Designing a nanobody against an Arcticibacter cofactor biosynthesis protein

Our target is a dinitrogenase iron-molybdenum cofactor biosynthesis domain-containing protein from Arcticibacter. The site spans several strands, a helix and the adjoining loops, and mixes hydrophobic side chains with acidic ones.

Here is the target: MIIGIAIQENVLYSRIHRQFGRCPWFAIYDSSSDELTYVKNAEQDSVKDAGLNVASMLIAEGVTKVVAGRFGILTADYLREQRVQMIIPLKDEMTLEGLLENINPARVSKQKL

And here is our starting binder, a nanobody: QVQLQESGGGLVQPGGSLRLSCAASGRGAFDRGVGWFRQAPGKGREFVASIRGPGGITDYTDSVKGRFTISRDNAKNTMYLQMNNLKPEDTATYYCARRRLFQPVGPASSYDHWGQGTQVTVSS

Predicted starting complex, target first:
Amino acid sequence: MIIGIAIQENVLYSRIHRQFGRCPWFAIYDSSSDELTYVKNAEQDSVKDAGLNVASMLIAEGVTKVVAGRFGILTADYLREQRVQMIIPLKDEMTLEGLLENINPARVSKQKL
Amino acid sequence: QVQLQESGGGLVQPGGSLRLSCAASGRGAFDRGVGWFRQAPGKGREFVASIRGPGGITDYTDSVKGRFTISRDNAKNTMYLQMNNLKPEDTATYYCARRRLFQPVGPASSYDHWGQGTQVTVSS
């Protein structure tokens, strides 16, 4: 399972970003291999369609779940049509590390990042 | 972690067909793109085919277009390479590999999980 996570910084203690298409970074987590990849968002400052372009890019890489504070209406419609689950954290202060531990509890026993 | 195992290689006459399989350990192993590479004796690993994304985006090297078809079956956790109209030039060890996220499909350096290989020999 591959999850795309909107984050403020490319570090584990980063908070989840509020806006899906305007975040500075994505963390891409592959739960099948416990692999994490940081990707700078090339669409952060795009004039138009930032969320749609990001969604299309993530879907092409096999992402089936995305995490952000909110999604624009057009982007949410597109993600739903493509059967990508949208997850909005219940806590405003949720960190990337905390989210990953919820997804894969085995990470709690690891001491390496 | 992810382990890949090829099968289905063998000896076949020119014009014949084979189907290679790549079985993966662990759920979601094929959510990432998968590529097939081949290596003839004394040569480097050559890209053959790849498949990625939910729509099954495929790429093929020119010498196999129209003869080889890559596919996957998520229920069986297996990827396939159907090879038709085989030629002596197709003789090689064939490897399956998982592509690193956001890396190009062609270079072998873009792949980080490799199988052990299966031999395909095309001769009279």

Every structure and every verdict on binding here is computed, not measured. Residues are numbered sequentially along each chain, without an antibody scheme. We compare each trial with the best design so far, which we call the reference.

Trial 1. We begin in CDR3 with R99Q+F102L. The binder's R99 forms a salt bridge with target E61, while F102 rests against target I28, V39, M57 and E61. Once these mutations are introduced, the predicted interaction weakens. No reliable pose emerges, and either the lost charge or the lost ring could be responsible.

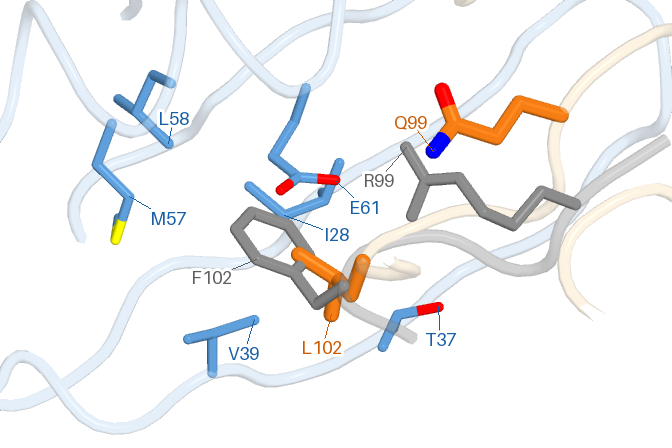
F102L and R99Q near target I28, M57 and E61, with old side chains gray, new ones orange and target residues blue. These views use one predicted model apiece and draw its polar contacts as dashes; the text counts only contacts that most of the models share.

Trial 2. G28Y+R32G takes us to CDR1. G28 grazes target M1 and S32; R32 lies against target I2 and forms salt bridges with D30 and E35. The computed outcome, against the reference, is a loss. The binder's placement is uncertain, but removing a positive charge beside those acids is a plausible cost.

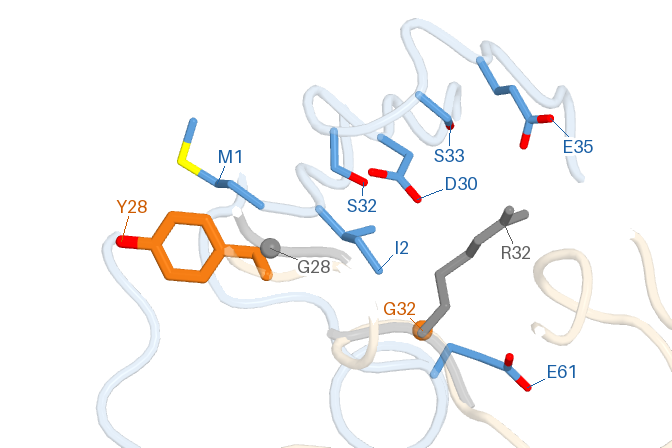
R32G and G28Y near target I2, D30 and E35.

Trial 3. A29L+R32A+R99N changes A29, which brushes target S32, and the arginines paired with target D30, E35 and E61. With these installed, the design is predicted to be an inferior binder. It has no dependable pose, perhaps because neutral side chains cannot replace those salt bridges.

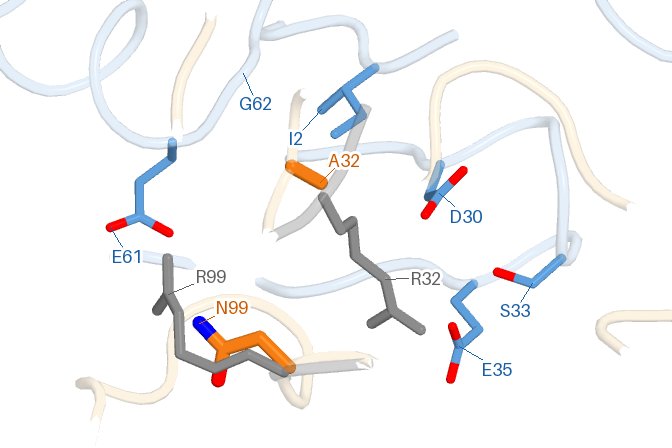
R32A and R99N overlaid on the reference pose, near target D30, E35 and E61.

Trial 4. In R27P+F102Y, R27 only skims target S32, while F102 occupies the hydrophobic patch around target I28, V39 and M57. Bearing these substitutions, the binder is predicted to bind more strongly, and it becomes the reference. Y102 keeps the ring's contacts and the backbone hydrogen bond to target E61, and P27 stays peripheral. The binder's L101 now also reaches target I2, E35 and T37. That broader packing may explain the gain, though we cannot credit either mutation alone.

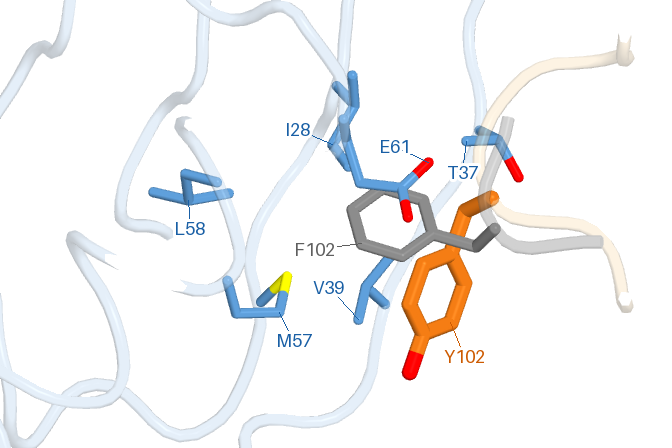
F102Y among target I28, V39, M57 and E61.

Trial 5. Now consider G53P+P54S+Y102F. In CDR2, G53 shares a backbone hydrogen bond with target A60 and P54 leans on target I59; in CDR3, Y102 covers the hydrophobic patch. Predicted binding under these mutations is greatly improved, and all three carry forward.

P53 trades the hydrogen bond for packing against target E61 and G62, S54 makes only glancing contact, and the binder's R52 settles against target A60. F102 loses its backbone hydrogen bond but extends to target L58 and V63, while the binder's D31 loosens from target M1 and I2. A closer fit around the helix end seems to outweigh the lost bonds, although the mutations' separate shares are unknown.

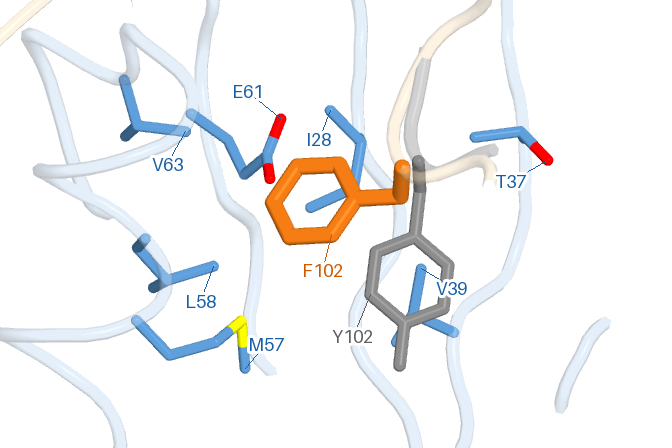
Y102F among target I28, V39, L58 and V63.

Trial 6. G28M+D31R+R52Q alters G28 and D31, both now at the fringe of the interface, and R52, which lies on target A60 and forms a salt bridge with E61. With these mutations, modelled binding weakens sharply. No trustworthy pose remains. Losing the salt bridge may matter, as may crowding from the larger CDR1 side chains.

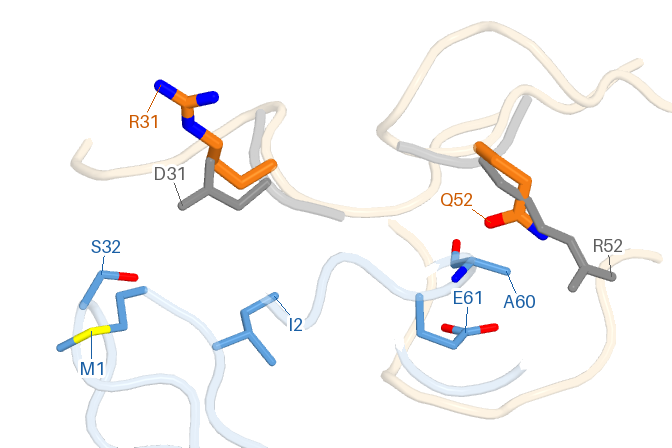
D31R and R52Q near target M1, A60 and E61.

Trial 7. G28W+P53L+F102W enlarges G28 near target S32, P53 against target E61 and G62, and F102 in the hydrophobic patch. Once these are introduced, the computed interaction weakens greatly. We have no firm structure to inspect, but the added bulk may exceed the available room.

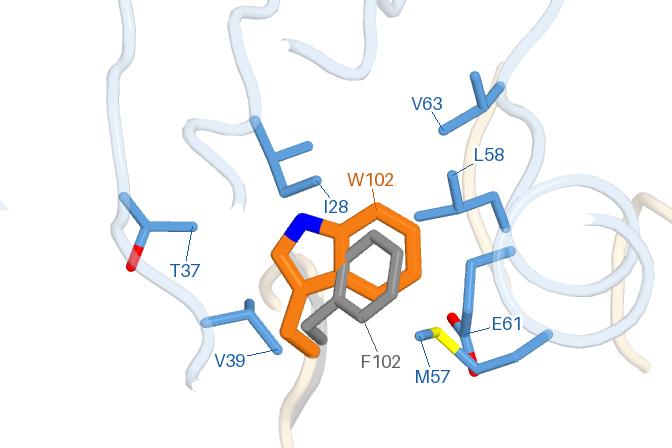
F102W overlaid on the reference pose, among target I28, M57 and V63.

Trial 8. P27R+D31E changes light contacts: P27 with target S32, and D31 with target M1, I2 and nearby residues. The predicted outcome is a wash, so the reference stays. R27 rests on target S32, and E31 hydrogen-bonds to the backbone of target M1 but approaches the negative charge of target D30. Small gains and repulsion may cancel.

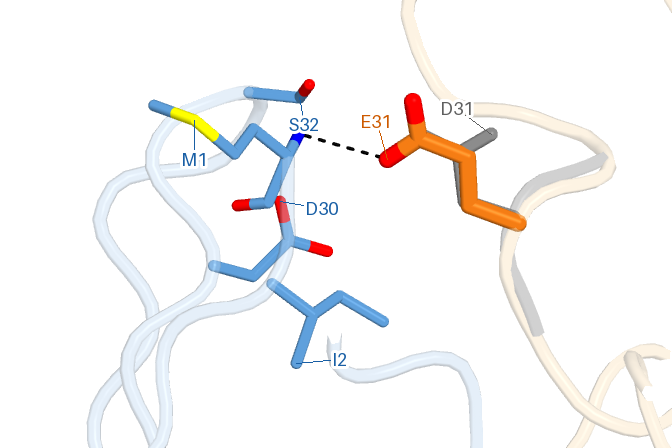
D31E near target M1, I2 and D30.

Trial 9. In R32Y+R98N+L101Q, R32 pairs with target D30 and E35, R98 has no consistent partner in the reference, and L101 nestles among target I2, I28, E35 and T37. With these installed, we have a far inferior binder by prediction. The pose is unresolved; lost salt bridges and a polar glutamine facing isoleucines are the likelier causes.

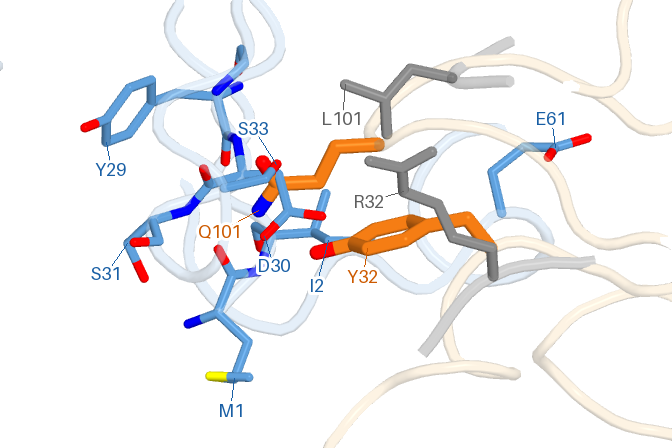
R32Y and L101Q overlaid on the reference pose, near target I2, D30 and E35.

Trial 10. P27V+R52H replaces P27, lightly touching target S32, and R52, the partner of target A60 and E61. Bearing these substitutions, the binder is expected to bind far less strongly. V27 remains marginal. H52 still meets A60 but offers E61 a hydrogen bond in place of the salt bridge, and the binder's F102 loses target V63. This suggests that arginine's charge and reach matter, though R52H is not tested alone.

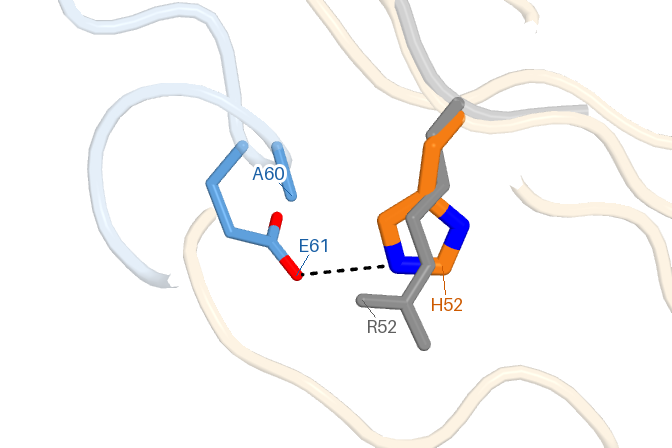
R52H beside target A60 and E61.

Trial 11. Next comes G28D+S54M+R99Y. G28 skims target S32, S54 skims target I59 and A60, and R99 pairs with target E61. Computed binding under these mutations is severely impaired. No clear pose emerges, but adding an acid while removing an arginine probably suits this acidic site poorly.

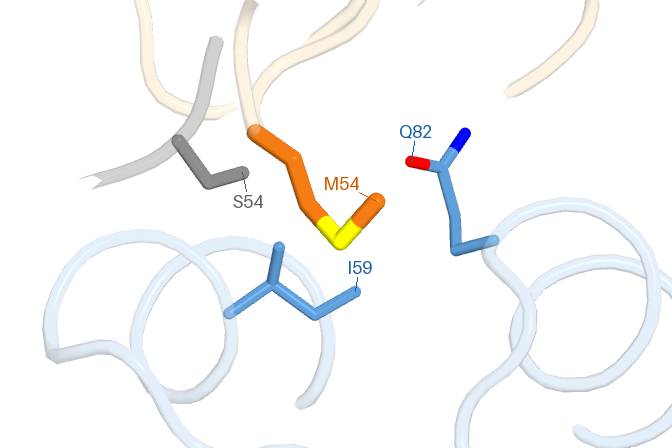
S54M near target I59 and Q82.

Trial 12. S54M+R99N+L101F changes S54 at the edge of the target helix, R99 opposite target E61, and L101 on the target strands. With this set, predicted binding weakens markedly. The binder cannot be placed reliably; the missing salt bridge, a ring too large for leucine's space, or the longer methionine could each contribute.

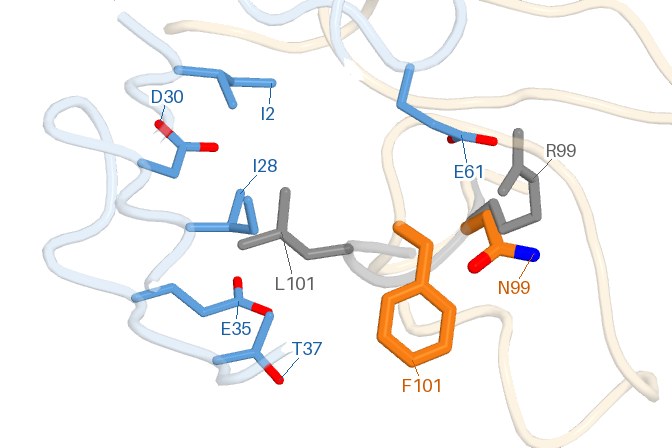
L101F and R99N overlaid on the reference pose, near target I2, I28 and E61.

Trial 13. P53G+S54P+F102M restores the starting CDR2 and replaces the ring in the hydrophobic patch. In the reference, P53 meets target E61 and G62, and S54 brushes target I59 and A60. Once these are introduced, the modelled interaction weakens. G53 regains its hydrogen bond to target A60 and P54 its contact with target I59, while CDR1 gains contacts with target I2 and S33. But M102 misses target L58 and V63, and the binder's R52 leaves A60. Again, packing around the helix end appears to count for more.

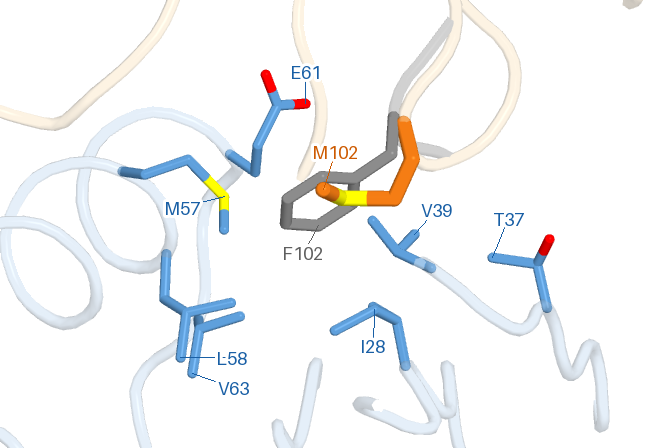
F102M among target I28, M57, L58 and V63.

Trial 14. P53K+L101G+D112N changes P53 at the target's helix end, L101 on its strands, and D112, which sits near the like-charged target E35. The predicted outcome, against the reference, is a large loss. Without a credible pose, we can only infer that lost packing outweighs any relief of repulsion.

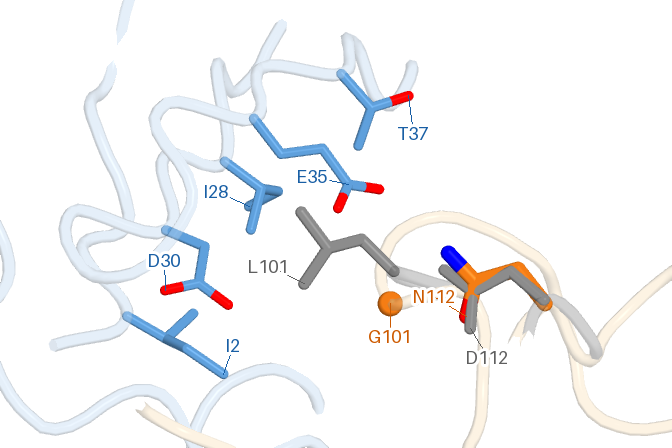
L101G and D112N overlaid on the reference pose, near target I2, I28 and E35.

Trial 15. S54P+L101F+F102M alters S54, near target I59, and the hydrophobic CDR3 pair that meets at target I28. With these installed, the design is computed to be a much poorer binder. Its placement is unclear. S54P and F102M allowed a defined pose in trial 13, so suspicion falls on L101F or on the consecutive prolines at binder positions 53 and 54.

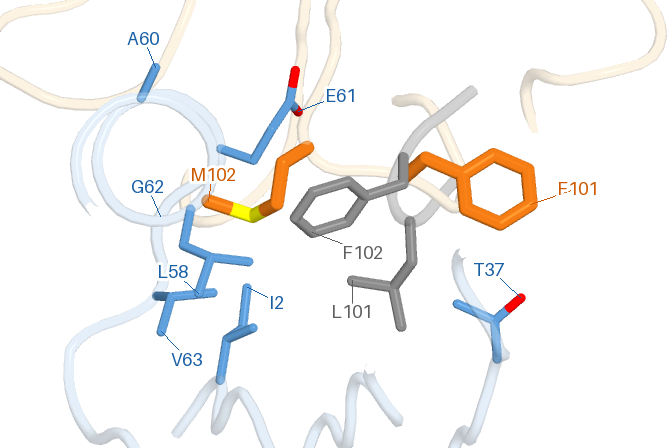
F102M and L101F overlaid on the reference pose, near target I2, L58 and V63.

Trial 16. In R32K+S54D+R98L, R32 bridges target D30 and E35, S54 grazes the target helix, and R98 lacks a stable contact. Bearing these substitutions, the binder is predicted to bind much less strongly. There are no reliable contacts to explain why. Lysine keeps the charge but may miss arginine's geometry, and the other mutations make the binder more negative.

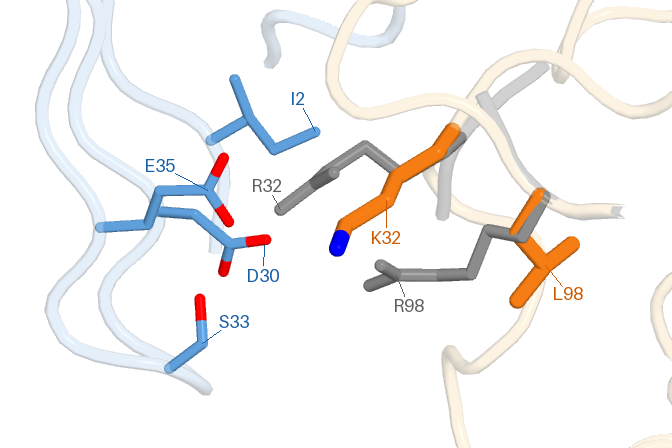
R32K and R98L overlaid on the reference pose, near target D30 and E35.

Trial 17. I57W+F102G changes the binder's I57, just touching target A60, and F102, spread across the hydrophobic patch. Modelled binding under this pair is heavily impaired. No convincing pose results. Glycine would leave the patch uncovered, which seems the main cost, though the tryptophan may also interfere.

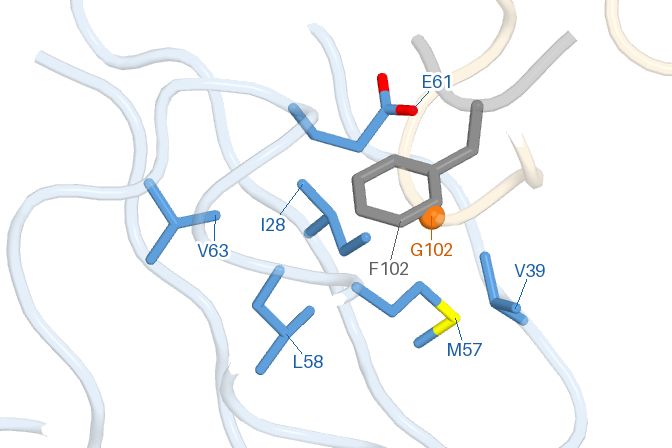
F102G among target I28, V39, M57 and V63.

Trial 18. R32S+R52W+R99H replaces the arginines that pair with target D30, E35 and E61. With these mutations, predicted binding weakens steeply. The complex has no well-defined arrangement, consistent with losing the charge pairing across the site.

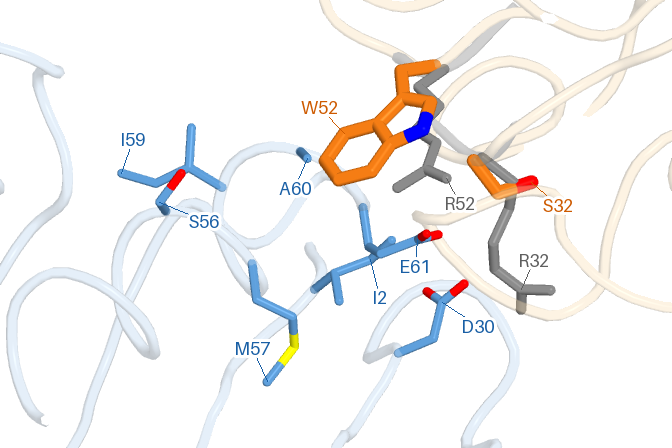
R52W and R32S overlaid on the reference pose, near target D30, A60 and E61.

The best design is therefore the one from trial 5, predicted to bind far better than the start. It carries R27P+G53P+P54S, with position 102 back to phenylalanine.

Here is its sequence: QVQLQESGGGLVQPGGSLRLSCAASGPGAFDRGVGWFRQAPGKGREFVASIRPSGGITDYTDSVKGRFTISRDNAKNTMYLQMNNLKPEDTATYYCARRRLFQPVGPASSYDHWGQGTQVTVSS

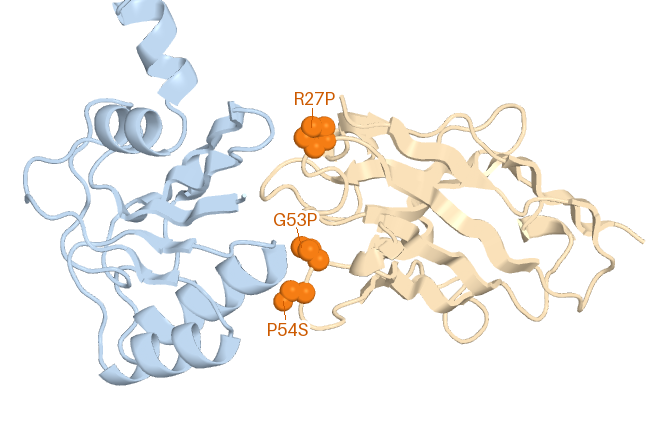
The whole final complex, with the target pale blue, the binder pale orange and side chains that differ from the start as orange spheres.

So what does this target want? The predictions favor a hydrophobic CDR3 center flanked by positive charge. On the binder, that means leucine at 101 against target I2, I28, E35 and T37, and a phenylalanine-sized ring at 102 reaching from target I28 and V39 to L58 and V63. It means arginine at 32 for target D30 and E35, and at 52 and 99 for target E61. In CDR2, proline at 53 together with serine at 54 is favored at the helix end, while binder positions 27 and 31 appear more tolerant.

The predictions disfavor replacing those arginines, stripping or greatly enlarging the hydrophobic pair, and probably adding acids that face the target's own. Because every trial combines mutations, these preferences for individual positions remain inferences.